How does a small protein grip a surface that is both greasy and charged? This site on the S23 ribosomal protein is mostly helical, and it sets hydrophobic side chains, which favor burial, among lysines and arginines, which are costly to strip of water. A binder has to accommodate both.

The target sequence is: METSFLSQKGNYRNLIAYQKAECIYDITYYFAHHFLDRNDRTIDQMIQAAHSGKQNIAEGCAASTTSAETEIKLVNVARASLQELLIDYEDYLRVRNLIKWNVNDKNAIITRRVCAKHNESAFYRNAIQIRTDETIANIAITLIYQEDVLLRKYLNHIKDDFVKHGGIREQMTRARIEYRNKQ

The starting design, a 93-residue minibinder, is: MSEELIENILDLIETVYEYLMGGGSKDVESFRKKLAKRVEAVLKSLSADEFEDLIKKIFEILLSNGISKKTAEEGIKILREVYEEVLKERRKR

Folding the sequences together gives this model.
Amino acid sequence: METSFLSQKGNYRNLIAYQKAECIYDITYYFAHHFLDRNDRTIDQMIQAAHSGKQNIAEGCAASTTSAETEIKLVNVARASLQELLIDYEDYLRVRNLIKWNVNDKNAIITRRVCAKHNESAFYRNAIQIRTDETIANIAITLIYQEDVLLRKYLNHIKDDFVKHGGIREQMTRARIEYRNKQ
Amino acid sequence: MSEELIENILDLIETVYEYLMGGGSKDVESFRKKLAKRVEAVLKSLSADEFEDLIKKIFEILLSNGISKKTAEEGIKILREVYEEVLKERRKR
């Protein structure tokens, strides 16, 4: 999982963190349009937070070929956006007297295990059909927690890689030296 | 309850939930095959009576995760069918 994440620099569609952000976006799009009143400004706010989370991961991955500093900044913006979205889901549950699952609840445990295995958005689009707002919000919260863990690991890898191997410019110079030495 | 038994029970519940969460679609035979392996693992440590109690708890967990009663009942039906098949095979041995 983390290894696949690290081996795919510059191709964000293969990043598990991007795939989960896409799942979060698709769930949030459905949730906001189905459970919030049509004129509720929160619809646009939740969708924009999910969008920003997904897009900043993609932009960060694209920047990985040129600037680790930019990559780190964009990934941290994605993390901040997803934390805003987390609060939106928590607020939704609280003001409606719905239940946010506790970490040790049986339903929370099973949901975490299933969410950890599924990064394809089609799975979640099928899974949320004819589900309650409470259940969908808790699935989204679960995915956001898992996403933040992945993004923290991604940041640590970027920082470690920069310290050990330098930026892309240094990597390209090393590759040229290696190519010449094989001639 | 041993950690191995707990993990086997979680794997069983997860298998049922995952199939139903994915829409219960396409590959019923692959699901039944995977389910049989999970049932066999649990039955190494649970009696038939304890397994019946587990089935009731699985039903409750499916409902608490937002699976409709009708869909949960269909999943439990398949689980019971596979459980009966596993028991029949064990008696032949």

Every structure and binding outcome here comes from prediction, and none has been measured. The binder meets the target mainly through helix 1, with further contacts from helix 3. Each mutant carries one new mutation and is compared with the running best, from which it is made.

What happens when E18D shortens an acidic side chain on helix 1? Predicted binding is reduced. E18 rests against the target's V114 and H118 and hydrogen bonds to the histidine, whereas the mutant has no reliable docking position. Aspartate keeps the charge but is one carbon shorter, so reach probably matters.

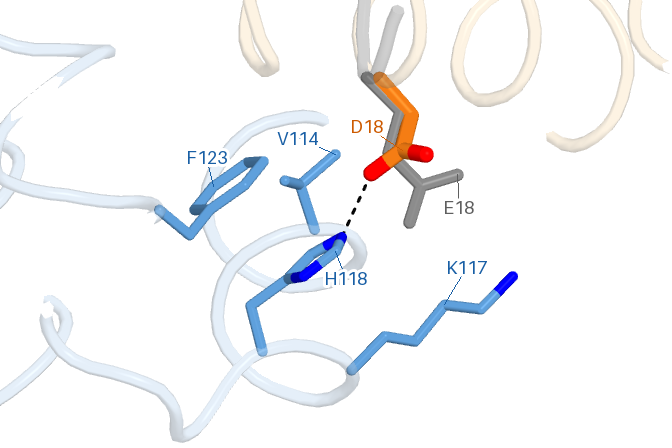
E18D, with the old side chain in gray, the new one in orange, and target residues V114, K117, H118 and F123 in blue. Each close-up shows one of several predicted models, with close polar atoms joined by dashes; the text goes by what most predictions agree on, which may be fewer bonds.

Does I61V, on helix 3, make a difference? It leaves predicted binding essentially unchanged. Isoleucine and valine both lie against the target's K106, so the extra carbon seems to add little. The running best keeps I61.

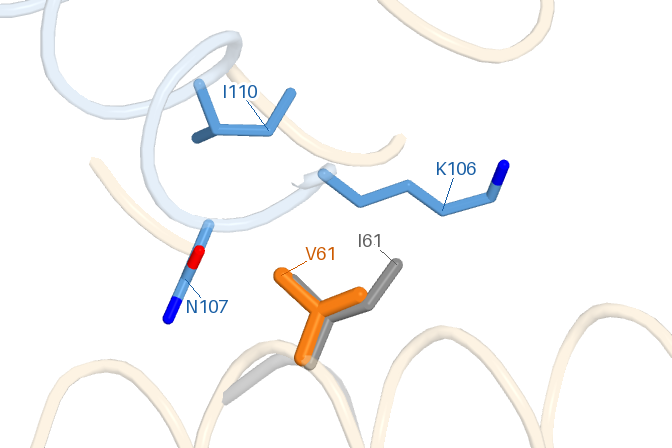
I61V beside target residues K106, N107 and I110.

How does helix 1 respond to I13Y? The result is a predicted loss. I13 makes a hydrophobic contact with the target's I110, and with tyrosine there the binder cannot be placed with confidence. A long ring with a polar tip may fit poorly where two aliphatic side chains meet.

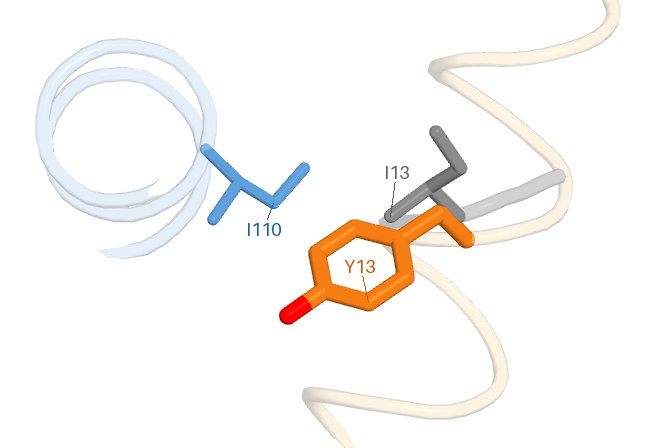
I13Y and the target's I110.

What about L10E, which adds a negative charge to the same helix? Predicted binding is reduced. L10 only grazes the target's I109, I110 and R113, yet the mutant yields no convincing complex. Glutamate could in principle pair with the arginine, but placing a charge beside two isoleucines may cost more than it returns.

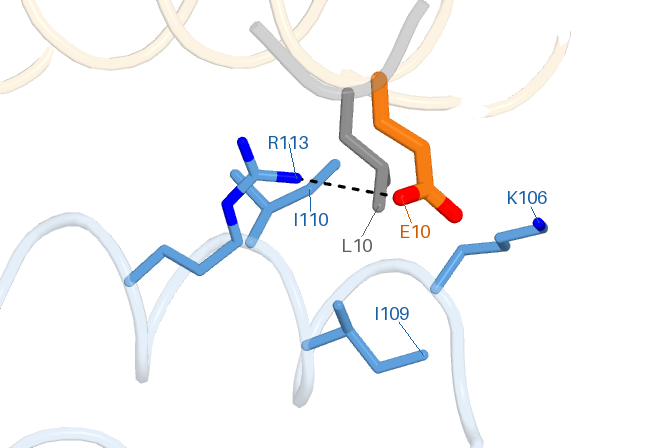
L10E with target residues K106, I109, I110 and R113.

What does trimming a helix 1 leucine with L20A do? It brings a large predicted loss. L20 makes only glancing contact with the target's R131, so its contacts do not explain why the mutant has no dependable bound position. The leucine may instead support the binder's own fold.

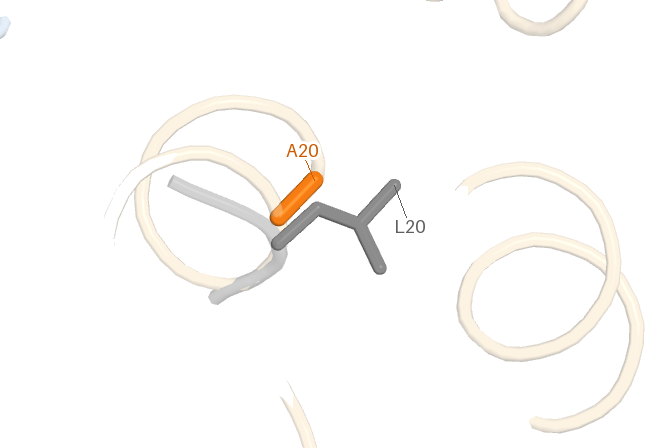
L20A, with no target residue near enough to be drawn.

How does an aromatic ring fare at binder position 18, in E18Y? Predicted binding is sharply reduced. Glutamate's packing against the target's V114 and H118, and its hydrogen bond to the latter, give way to an uncertain placement. Together with E18D, this suggests that the position suits glutamate's particular combination of length and charge.

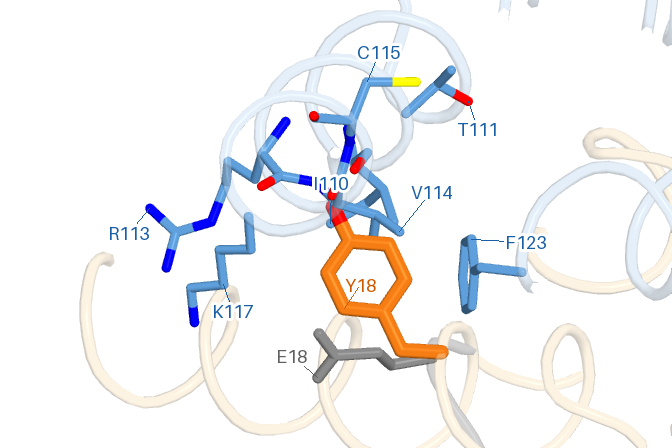
E18Y laid onto the earlier design's pose, among target residues including R113, V114, K117 and F123.

What if E14Q turns a helix 1 acid into its amide? The predicted loss is large. E14 lies along the target's R113 and forms salt bridges with both R113 and K117, while the mutant does not dock convincingly. Glutamine has almost the same shape, which points to the missing charge as the cause.

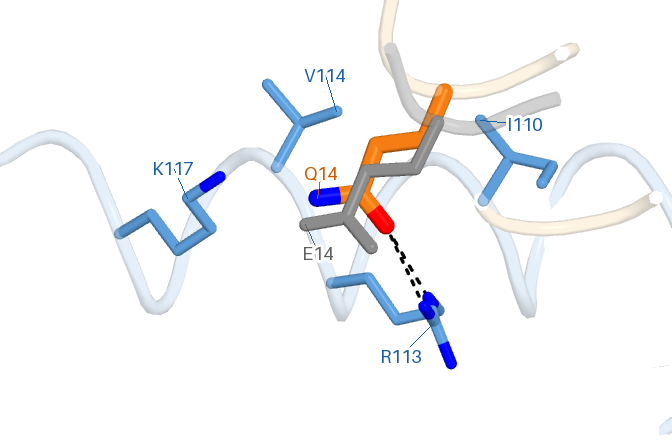
E14Q with target residues I110, R113, V114 and K117.

And E14D, which keeps the charge on a shorter side chain? Predicted binding is again greatly reduced. No trustworthy complex replaces the one in which E14 bridges the target's R113 and K117. Charge alone appears insufficient, and the carboxylate probably has to extend far enough to meet both partners.

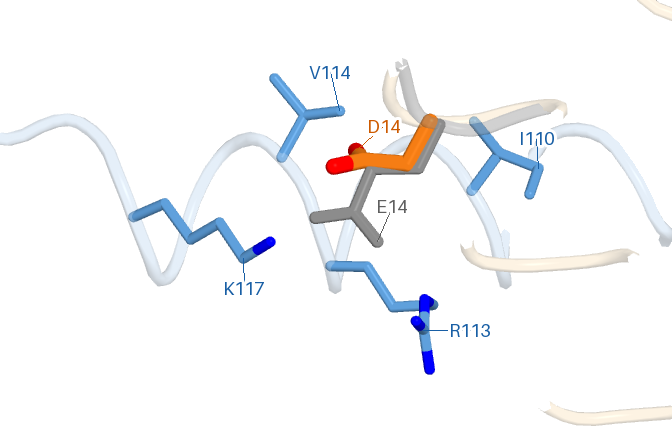
E14D overlaid on the earlier design's pose, with target residues I110, R113, V114 and K117.

What comes of S64K, on helix 3? Predicted binding is improved, and this mutant becomes the running best. Like the serine, the lysine only brushes the target's W101, N107 and T135, but the neighboring binder residue N65 gains a hydrogen bond to the target's T111. The benefit may be indirect: lysine favors helices more than serine does and could steady this end of helix 3.

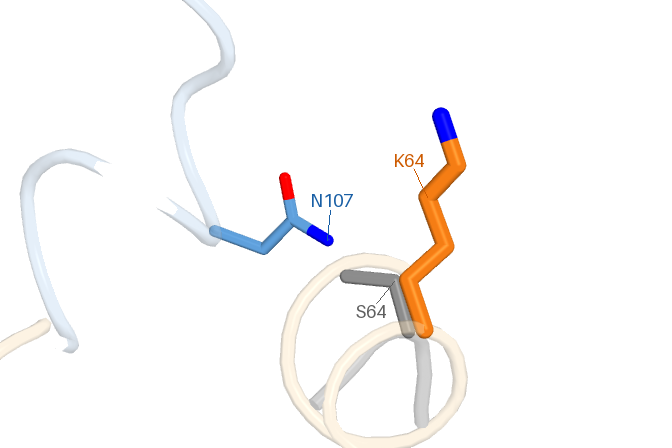
S64K beside the target's N107.

With K64 in place, what does G66A do in the adjoining loop? It causes a large predicted loss. The backbone of G66 hydrogen bonds to the target's R131, and the alanine mutant has no clear way of sitting on the target. Glycine can adopt backbone angles that strain other residues, and this turn may require them.

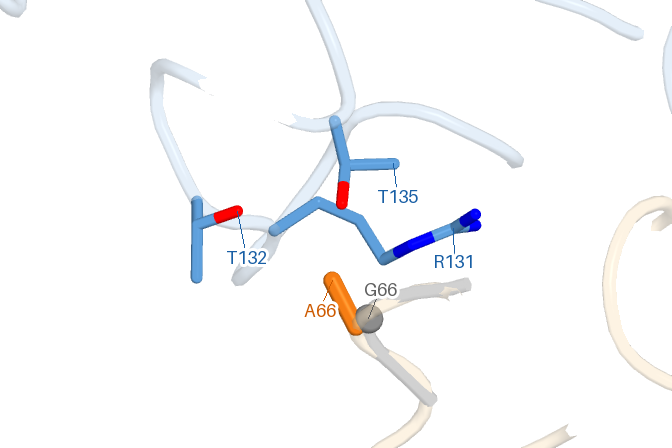
G66A laid onto the earlier design's pose, near target residues R131, T132 and T135.

How does the next loop position take I67T? Predicted binding is reduced. Either side chain just skims the target's R131, but the mutant loses the hydrogen bonds that this arginine makes with the binder's Y17 and the G66 backbone. Isoleucine may hold the loop in shape in a way that the smaller, more polar threonine cannot.

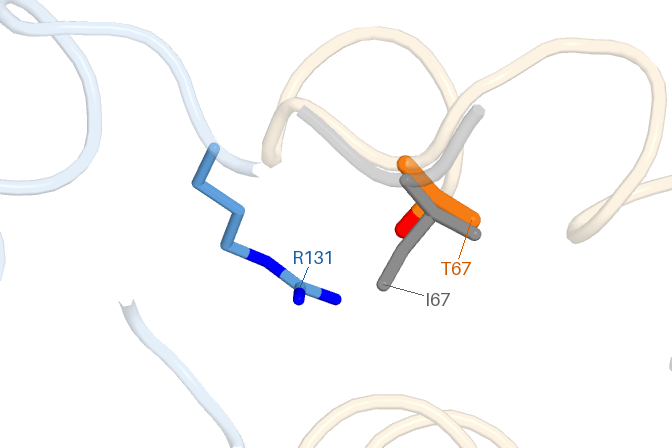
I67T and the target's R131.

What follows when K64R exchanges one positive side chain for another? The exchange gives a predicted loss. The light contacts with the target's W101, N107 and T135 remain, while the binder's G66 loses its backbone hydrogen bond to R131. Positive charge alone therefore seems not to account for lysine's advantage, and arginine's broader tip may nudge the nearby loop.

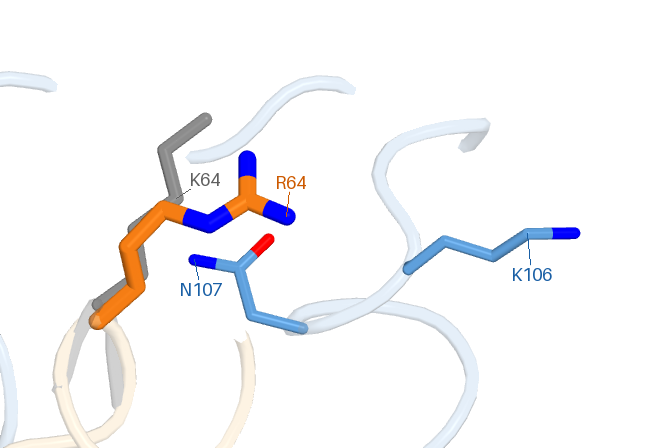
K64R with target residues K106 and N107.

Does E14Q behave differently now that the binder carries K64? No, predicted binding is greatly reduced here too. The salt bridges to the target's R113 and K117 are unavailable to a neutral amide, and the binder's placement again becomes uncertain. The gain on helix 3 does not make up for the mutation.

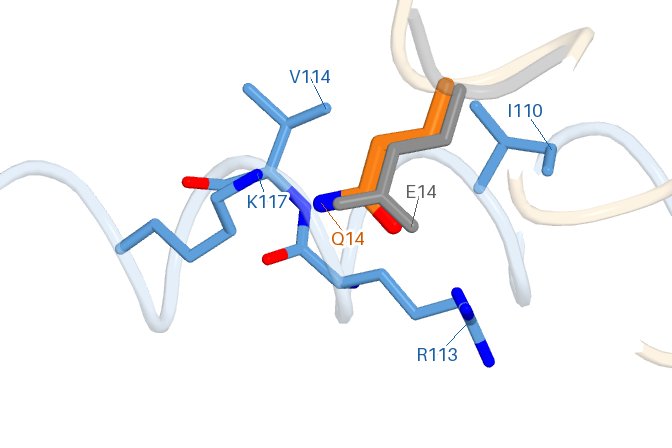
E14Q superimposed on the earlier design's pose, with target residues I110, R113, V114 and K117.

What is the effect of removing a hydroxyl from helix 1 with Y17F? It is a large predicted loss. In the running best, Y17 presses against the target's I110 and V114 and hydrogen bonds to R131. Phenylalanine keeps the ring yet gives no reliable complex, which suggests that this position needs a polar tip as well as hydrophobic bulk.

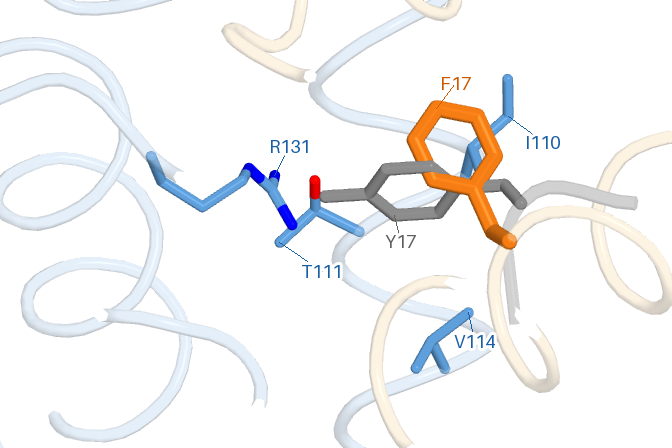
Y17F among target residues I110, T111, V114 and R131.

One turn along the helix, what does M21F do? Predicted binding is greatly improved, and F21 joins K64 in the running best. Methionine nestles against the target's F123, Y124, A127 and I139. Phenylalanine keeps F123, Y124 and A127, trades I139 for V114, and hydrogen bonds to R131 through its backbone. A rigid ring probably fills this partly aromatic patch better than a flexible chain does.

Elsewhere, the binder's L10 settles against the target's R113, while its N65 and G66 lose backbone hydrogen bonds to T135 and R131, respectively. The G66 bond thus looks dispensable, at least in this setting.

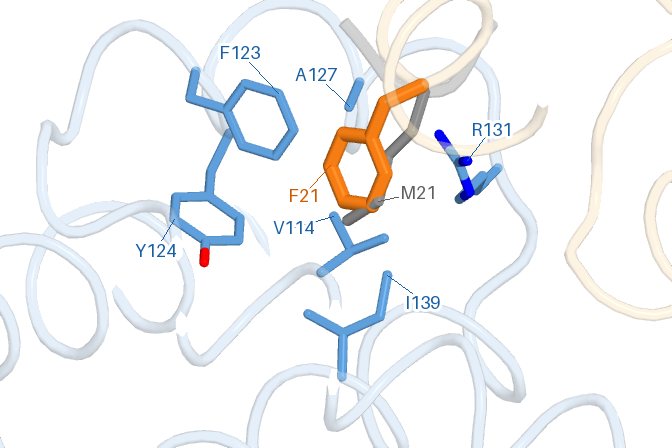
M21F with target residues V114, F123, Y124, A127, R131 and I139.

How does the binder's loop handle I67M? Predicted binding is sharply reduced. Position 67 still hardly meets the target's R131, but F21 loses its packing against V114, and Y17 moves its hydrogen bond from R131 to the target's T111. Since both threonine and methionine fall short, the loop may need a side chain that is hydrophobic and branched at once.

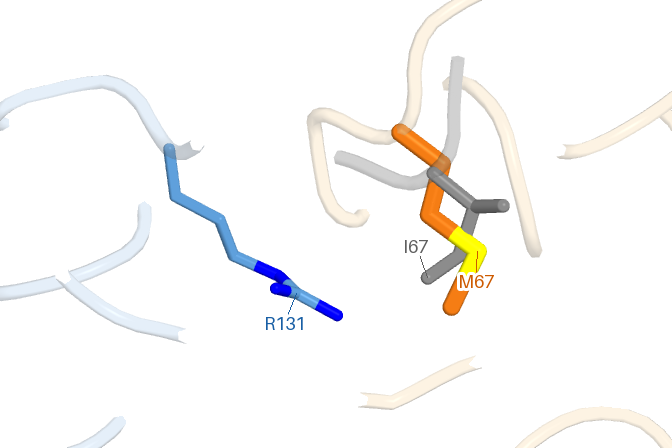
I67M beside the target's R131.

What if E14F puts a ring on helix 1 in place of the acid? The outcome is a large predicted loss. Phenylalanine cannot reproduce the salt bridges to the target's R113 and K117, and no credible bound arrangement emerges. Aromatic rings can interact favorably with cations, but here that appears to be no substitute for a carboxylate at the right distance.

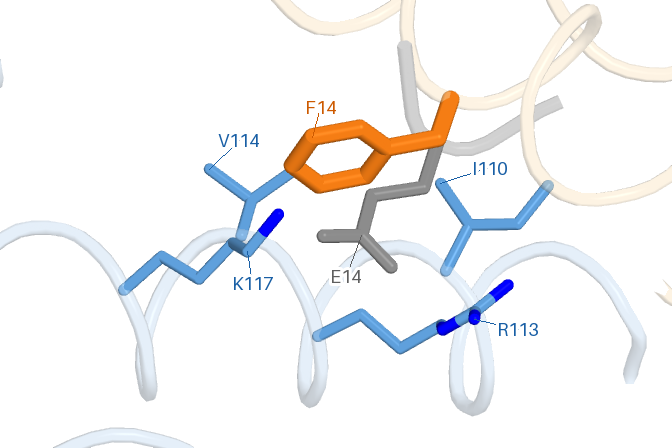
E14F with target residues I110, R113, V114 and K117.

What happens when N65G removes a side chain at the end of helix 3? There is a predicted gain, and the mutation is kept. N65 lies against the target's N107 and hydrogen bonds to T111; glycine gives up both contacts but retains the backbone hydrogen bond to R131. The binder's Y17 now packs against T111 and hydrogen bonds to it instead of R131, and the K64 backbone bonds to N107. Meanwhile, the binder's L10 loses packing against I109 and R113.

Removing the side chain may let its neighbors settle closer to the target. Y17's change of partner is unlikely to be the whole explanation, because it also occurs in I67M.

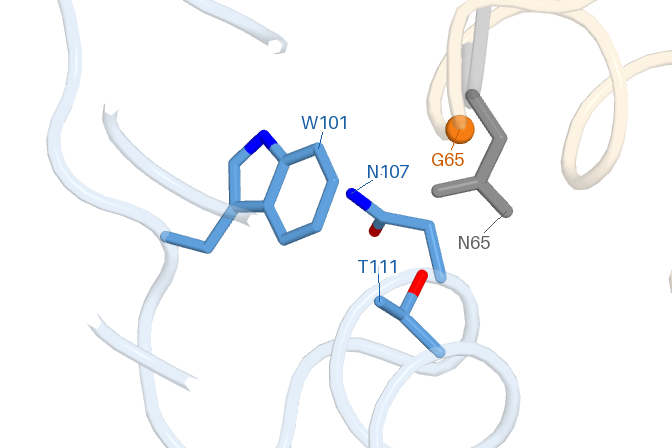
N65G with target residues W101, N107 and T111.

The best design overall combines S64K, M21F and N65G. Its interface is modelled with confidence, and its predicted binding is greatly improved over the start.

Its sequence is: MSEELIENILDLIETVYEYLFGGGSKDVESFRKKLAKRVEAVLKSLSADEFEDLIKKIFEILLKGGISKKTAEEGIKILREVYEEVLKERRKR

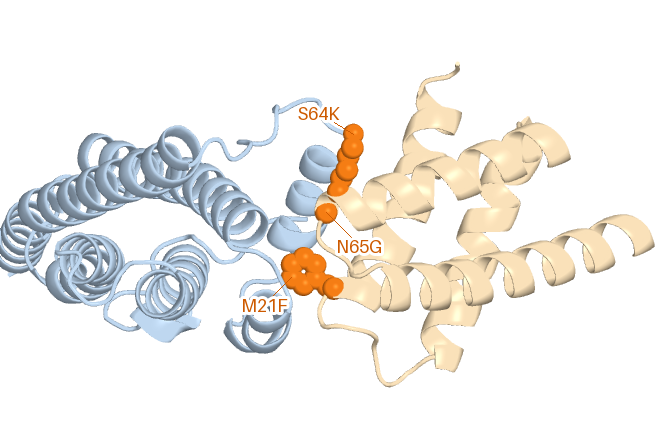
The whole final complex, with the target in pale blue, the binder in pale orange, and the side chains that differ from the start as orange spheres.

So what does this target want from a binder? The predictions favor a helix 1 that presents acids to the target's basic residues and rings to its hydrophobic ones. Glutamate is preferred at binder position 14, between the target's R113 and K117, and at position 18, where it reaches H118 and, in the best design, K117. The binder's E7 and D11 also pair with R113, though no mutant tests them. Alongside the acids, the favored residues are isoleucine at 13 against the target's I110, tyrosine at 17 with its hydroxyl available for hydrogen bonding, and phenylalanine at 21 against V114, F123, Y124 and A127.

Around the end of helix 3, the predictions favor lysine at 64 and glycine at 65, whose backbones bond to the target's N107 and R131, followed by glycine at 66 and isoleucine at 67. Position 61 accepts either isoleucine or valine. The models argue against shortening E14 or E18 or replacing them with uncharged residues, putting tyrosine at 13, or adding a negative charge at 10. They also counsel care with binder residues such as L20 and I67, which scarcely contact the target but whose mutation can bring a large predicted loss.